Engineer: The target is the relaxosome protein TraY from Gammaproteobacteria: MRRMTTRPALGPCVSFKLDEDTHLKLVNAKERSGRSKAGEVVLRVKDHLLRYPDFYPTVTYKSVSFGPVVMARFDEDTNKKLIAAKNKSNRSKSHEVYLRLKAHLFEFPDFYSSEVEVIRRSVSET

The starting binder is a nanobody, numbered sequentially along its chain: QVQLQESGGGLVQAGGSLRLSCAASGNRRSIAVLGWYRQAPGKEREFVAAISRRGSIEYADSVKGRFTISRDNAKNTVYLQMNSLKPEDTAVYYCASTSVGYWGQGTQVTVSS

Predicted complex (target, then binder):
Amino acid sequence: MRRMTTRPALGPCVSFKLDEDTHLKLVNAKERSGRSKAGEVVLRVKDHLLRYPDFYPTVTYKSVSFGPVVMARFDEDTNKKLIAAKNKSNRSKSHEVYLRLKAHLFEFPDFYSSEVEVIRRSVSET
Amino acid sequence: QVQLQESGGGLVQAGGSLRLSCAASGNRRSIAVLGWYRQAPGKEREFVAAISRRGSIEYADSVKGRFTISRDNAKNTVYLQMNSLKPEDTAVYYCASTSVGYWGQGTQVTVSS
Repeated sequence: MRRMTTRPALGPCVSFKLDEDTHLKLVNAKERSGRSKAGEVVLRVKDHLLRYPDFYPTVTYKSVSFGPVVMARFDEDTNKKLIAAKNKSNRSKSHEVYLRLKAHLFEFPDFYSSEVEVIRRSVSET
Repeated sequence: QVQLQESGGGLVQAGGSLRLSCAASGNRRSIAVLGWYRQAPGKEREFVAAISRRGSIEYADSVKGRFTISRDNAKNTVYLQMNSLKPEDTAVYYCASTSVGYWGQGTQVTVSS
């Protein structure tokens, strides 16, 4: 039997900096979606982990030294997947999130929770 | 398993044009974002252009206004139209599945002055 709690099951906070271009894309996306910046990050990273359990980009951008700081907390399942991915890639957790967010914003300038389900079903039906 | 097959390279005089093609196959996620990279002898491989299945496009500054990337989703083929070619564009051009790190074998583009 699953125990119910009064607060969400949250993983540790992940904090990272964004380059100017990625931050602009994130802000524009969140303004159109109506989510918080953190909410946009969580949704997109969760989706990216589903699409790419292991992520081997052709370009591995370095961690950003200066820029806006973004923080996000992931649910337990997403956090487990993120830790597995970062261990396999030999990246830090924050670097893993950064790279995945950057890639996701390029592929999906706008992203909605219904788009996640539609994308899954449309690809399987077409 | 993704497969990428480039074609369309060759020798062309400065100011000329070439159109590169990349036929891609693989699962839908491995070919969702395709791009072109190039490597001149003795230099690092550099980004040229990328396109997503949804139509998002990005260019390197050095090729903006001269190169055009496009994609035919029905054929899973990406094209790079290269106009106003310069000797500095001489390189092996690679098609890439940018999210999974697969590269084609490359096609030589040589621009003579």

How does it sit?

Analyst: Structures and binding effects here are all computed estimates, not measurements. The binder's CDR2 and V33 gather around the target's helical F106, E107 and neighbouring F108. CDR1 and CDR3 meet the target's Y52, while CDR3 makes backbone hydrogen bonds to its Y56 and T58. The binder's framework residues Y37 and W103 also lean on T58.

Engineer: The binder's E58, in CDR2, rests against the target's F106. Is the E58→V mutant a poorer binder?

Analyst: Yes, it is predicted to be far poorer, so the start remains the working design. No reliable binding mode emerges. Glutamate's longer, unbranched stem may cover the ring in a way valine cannot.

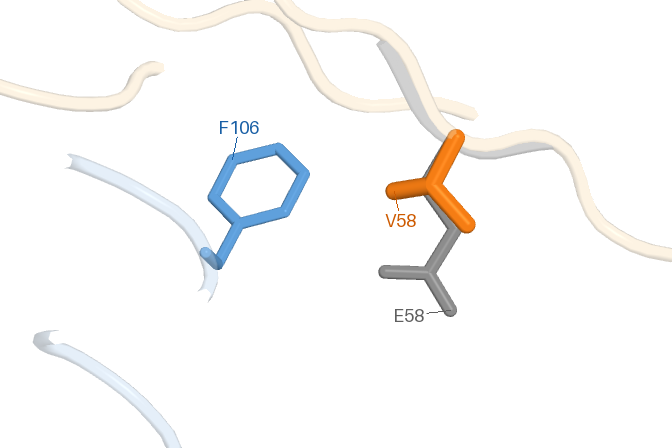
E58→V overlaid on the earlier pose near the target's F106, with the old side chain gray, the new one orange and target residues blue. Only one of the repeated predictions is pictured each time, with dashes for its possible hydrogen bonds; the description keeps to bonds found in a majority of the models.

Engineer: In CDR3, A96 grazes the target's T58, and T98 pairs with it backbone to backbone. With A96→V and T98→K together, would the binder lose grip?

Analyst: Yes, its predicted grip loosens greatly, and both are dropped. The model finds no convincing placement. Extra bulk or charge might disturb the pairing, but neither substitution can be blamed individually.

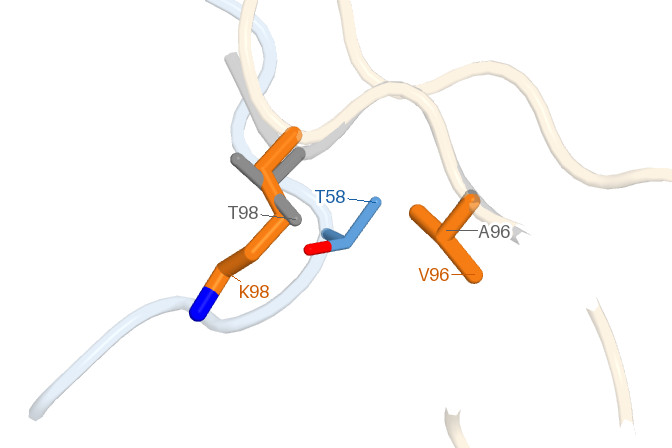
A96→V and T98→K overlaid on the earlier pose beside the target's T58.

Engineer: R29, in CDR1, lies against the target's R51 and Y52, with a backbone hydrogen bond to Y52. Would R29→W hurt how the binder sticks?

Analyst: No real effect is predicted, so arginine stays. Tryptophan keeps the same contacts, suggesting that a broad ring can stand in for arginine's long side chain.

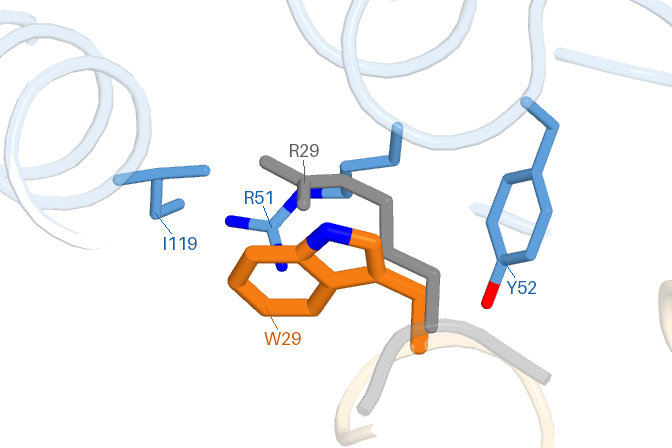
R29→W with the target's R51, Y52 and I119.

Engineer: A50, in CDR2, touches the target's F106. Does the A50→Q mutant gain or lose affinity?

Analyst: It gains predicted affinity and becomes the working design. Glutamine still contacts F106 and finds no new partner. Its greater length plausibly covers more of the ring than alanine's methyl group does.

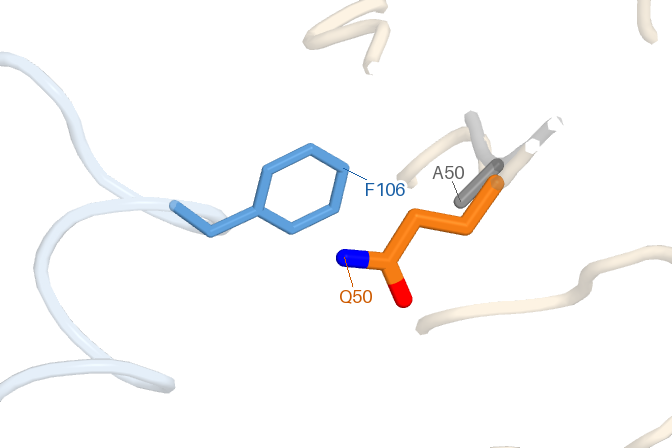
A50→Q beside the target's F106.

Engineer: Back to T98 and its backbone bond with the target's T58. Is T98→V alone predicted to strengthen or weaken binding?

Analyst: It is predicted to strengthen it, and valine is carried forward. The bond is unchanged, so the contacts don't explain the gain. Valine keeps threonine's branched shape, which favors an extended backbone, and replacing the hydroxyl with a methyl may suit the surroundings.

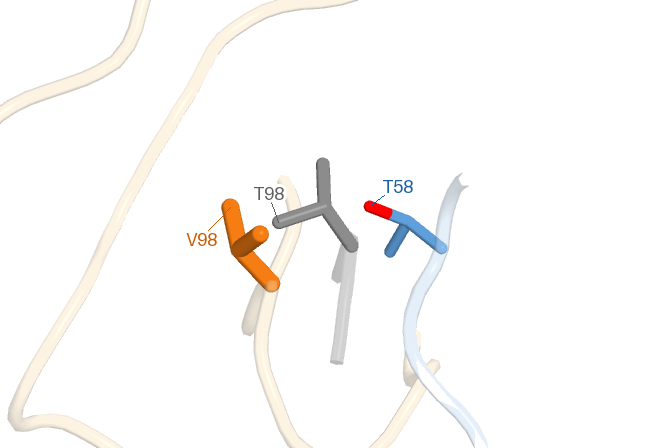
T98→V beside the target's T58.

Engineer: Y102, in CDR3, only brushes the target's T58. For Y102→G, is binding stronger or weaker?

Analyst: Weaker, by prediction, so tyrosine stays. Glycine remains at the fringe of T58, but elsewhere the binder's R29 loses its backbone bond to Y52, and its Y37 no longer presses against T58. Glycine's flexibility may unsettle CDR3 and shift the whole fit.

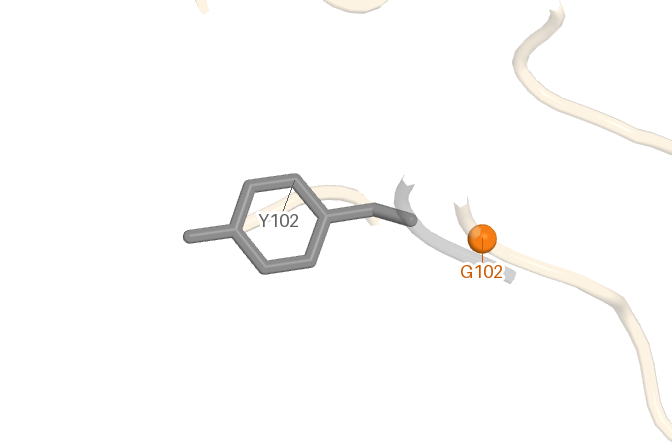
Y102→G, with no target residue near enough to draw.

Engineer: S99, in CDR3, touches the target's Y52. Is the S99→M mutant a poorer binder than the working design?

Analyst: No, it is predicted to be better, and methionine is kept. It retains Y52 and also reaches the target's F55 and A103. A flexible, nonpolar chain probably fills a hydrophobic pocket that serine leaves mostly empty.

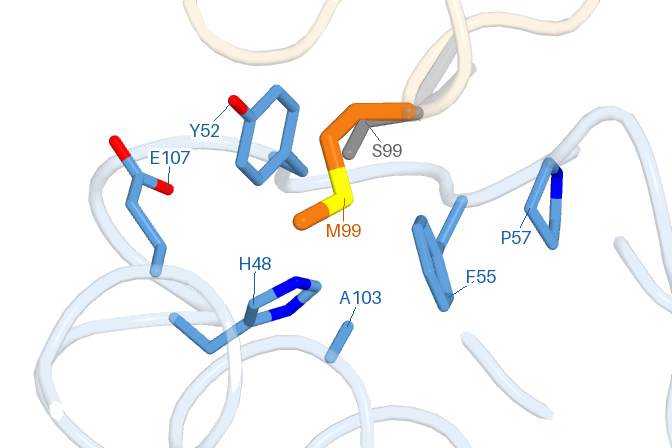
S99→M among the target's H48, Y52, F55, P57, A103 and E107.

Engineer: R29 contacts the target's R51 and Y52, and Y102 skims its T58. Would R29→F with Y102→R loosen the grip?

Analyst: No, the predicted grip tightens, and both join the working design. F29 preserves the contacts and backbone bond, while R102 stays peripheral. Removing a positive charge beside the target's R51 could help, but tryptophan does that too without benefit. The gain can only be credited to the pair.

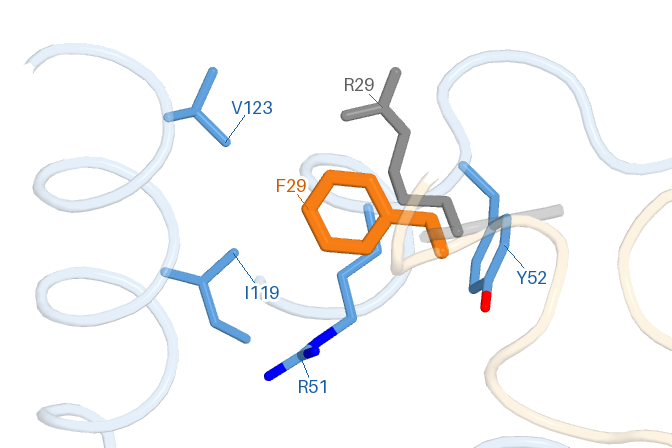
R29→F with the target's R51, Y52, I119 and V123.

Engineer: The new R102 makes only glancing contact with the target's T58. Would R102→E hurt?

Analyst: No, the prediction is about the same, and arginine stays. Glutamate has no lasting contact with the target. Tolerance of a charge reversal suggests this side chain mostly faces solvent.

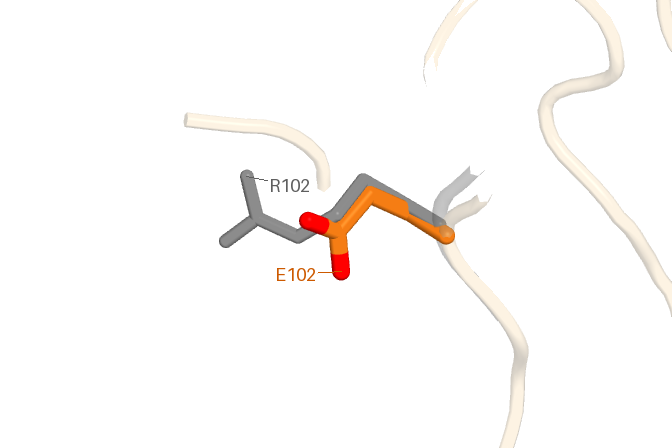
R102→E, with no target residue within drawing range.

Engineer: S52, in CDR2, sits against the target's E107, and M99 meets Y52, F55 and A103. Does combining S52→M and M99→V gain or lose affinity?

Analyst: It loses a great deal of predicted affinity, and neither is kept. The complex has no dependable arrangement. Methionine might crowd E107, or valine might fall short of the pocket; this mutant cannot separate those possibilities.

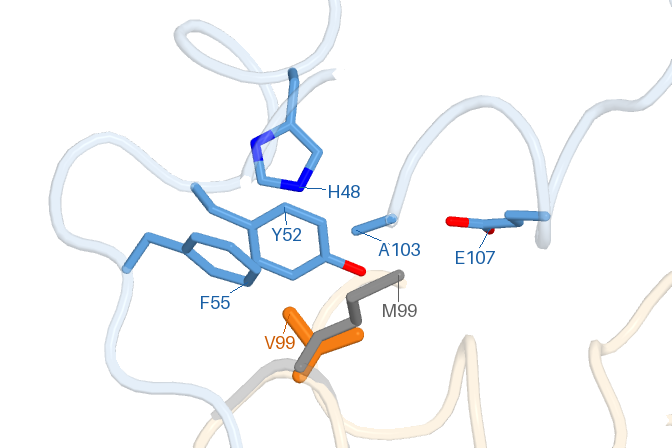
M99→V overlaid on the earlier pose, with the target's H48, Y52, F55, A103 and E107.

Engineer: V98 holds the backbone bond to the target's T58. Should V98→L strengthen or weaken binding?

Analyst: It is predicted to weaken it, so valine stays. Leucine keeps that bond and adds packing against T58, but the binder's Y37 loses its hydrogen bond to the same residue. The larger side chain may nudge T58 out of position.

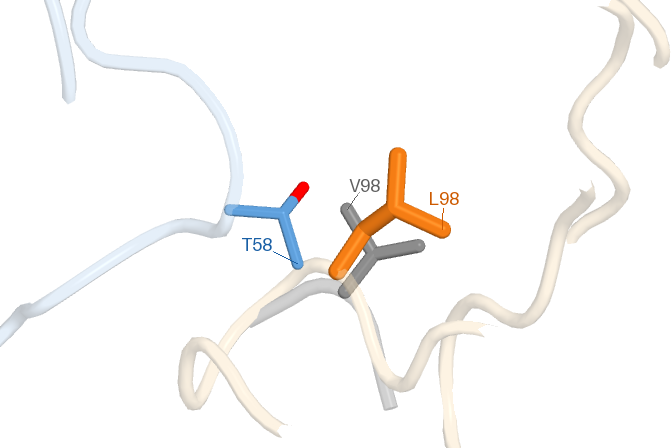
V98→L beside the target's T58.

Engineer: R54, in CDR2, lies along the target's F108 and forms a salt bridge with E115. With R54→L, is binding stronger or weaker?

Analyst: Neither; it is predicted to be about equal, and arginine stays. Leucine keeps the F108 contact without the salt bridge. That charge pair may contribute little, as is common when water can compete, or leucine's nonpolar surface may compensate.

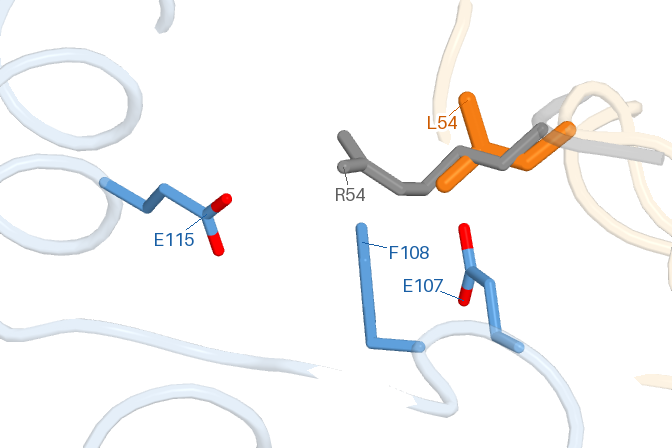
R54→L with the target's E107, F108 and E115.

Engineer: I51, in CDR2, scarcely meets the target's F106, while M99 nestles against Y52, F55 and A103. Is the mutant with I51→G and M99→G a poorer binder?

Analyst: Yes, far poorer in the prediction, and both are discarded. G51 stays marginal, and G99 merely skims the target's Y52, F55, Y56 and P57. Emptying the pocket is a likely cost, but losing isoleucine could also destabilize the nanobody's fold.

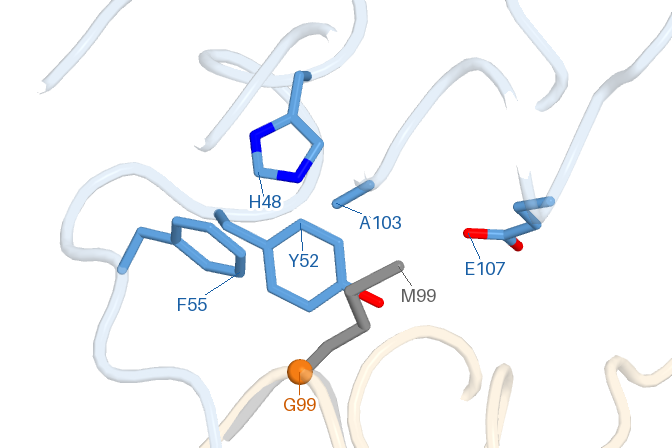
M99→G among the target's H48, Y52, F55, A103 and E107.

Engineer: Take M99 alone, with those same pocket contacts. Would M99→W loosen the grip?

Analyst: Yes, the modelled grip loosens sharply, so methionine stays. Tryptophan keeps those partners, adds the target's F106 and hydrogen-bonds to E107. However, the binder's E58 loses contact with F106, and its R54 loses the salt bridge. The rigid ring probably overfills the space and displaces CDR2, so the extra contacts come at a price.

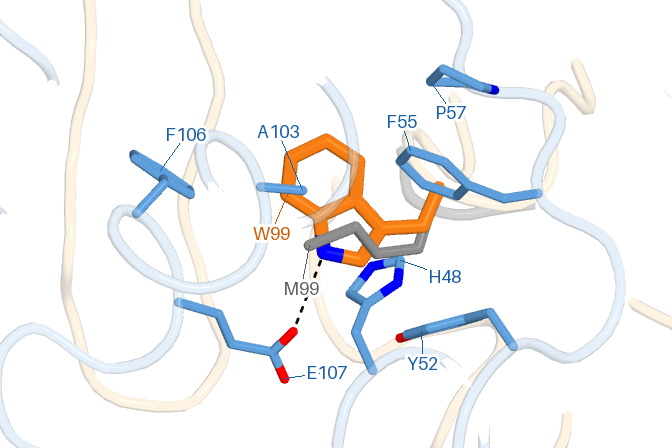
M99→W among the target's H48, Y52, F55, P57, A103, F106 and E107.

Engineer: V100, in CDR3, leans on the target's Y52. Would V100→I hurt?

Analyst: No real effect is expected, and valine stays. Isoleucine offers Y52 a similar branched, nonpolar surface. The binder's R54 loses its salt bridge here too, further suggesting that the bridge is dispensable.

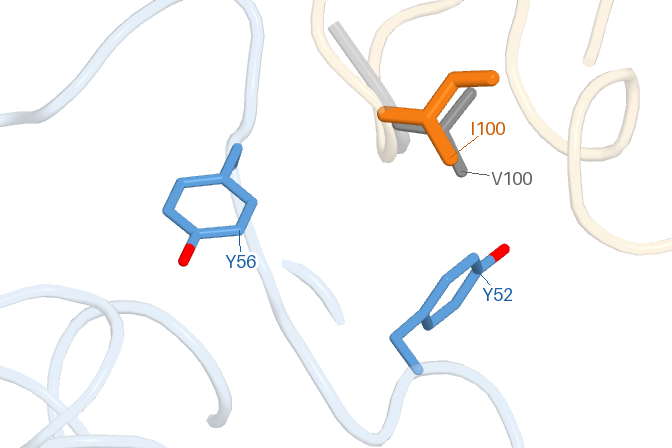
V100→I with the target's Y52 and Y56.

Engineer: I57, in CDR2, has only a faint contact with the target's F106. Does I57→L gain or lose affinity?

Analyst: Neither; predicted affinity is conserved, and isoleucine stays. Leucine is just as distant, so rearranging the branch probably changes little that the target encounters.

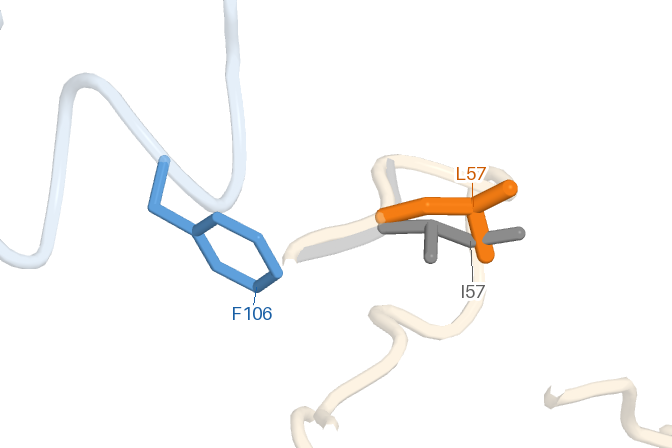
I57→L near the target's F106.

Engineer: R54 contacts the target's F108 and pairs with E115 in the working design. Should R54→K strengthen or weaken binding?

Analyst: Neither; predicted binding stays about the same, and arginine is retained. Lysine preserves both interactions. Arginine, lysine and leucine all offer F108 a hydrocarbon stretch, which may be why they are interchangeable.

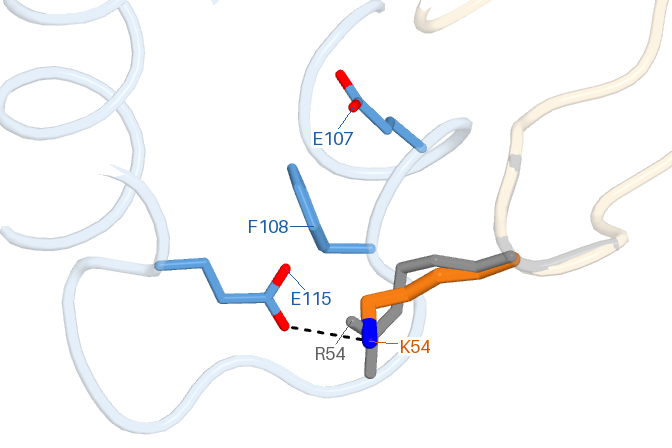
R54→K with the target's E107, F108 and E115.

Engineer: Which design is best overall?

Analyst: The one carrying R29→F, A50→Q, T98→V, S99→M and Y102→R. It is predicted to bind far better than the start, with a confidently modelled interface.

Its sequence is: QVQLQESGGGLVQAGGSLRLSCAASGNRFSIAVLGWYRQAPGKEREFVAQISRRGSIEYADSVKGRFTISRDNAKNTVYLQMNSLKPEDTAVYYCASVMVGRWGQGTQVTVSS

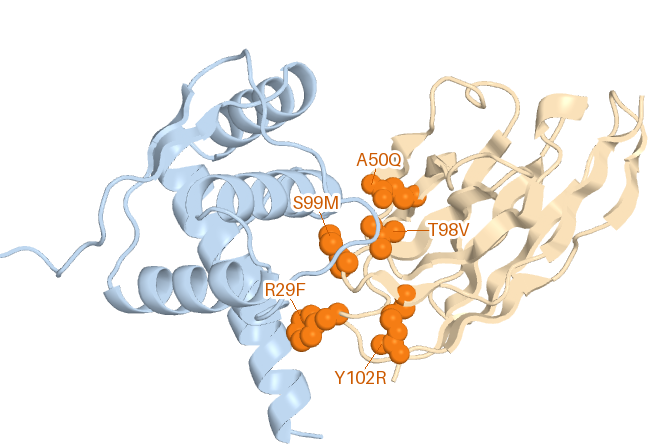
The whole final complex, with the target pale blue, the binder pale orange and side chains that differ from the start as orange spheres.

Engineer: What does this target want from a binder?

Analyst: The predictions favor a close fit to its aromatic patches. The pocket formed by the target's Y52, F55 and A103 suits a flexible, nonpolar methionine at binder position 99. The target's F106 favors the long polar side chains of Q50 and E58, alongside the binder's V33 and S56. The target's Y56 and T58 take backbone bonds from CDR3, best supported by a compact valine at 98 with Y37's hydrogen bond intact.

There is more freedom elsewhere. Binder position 29 accepts a large side chain against R51 and Y52, 100 takes valine or isoleucine, 54 needs no charge, and 102 tolerates either charge.

The predictions argue against oversized residues at 98 and 99, valine at 58, and glycine at 102. Shrinking 99 also looks risky, although that evidence comes only from paired substitutions. Above all, they favor filling available space without displacing the contacts already there.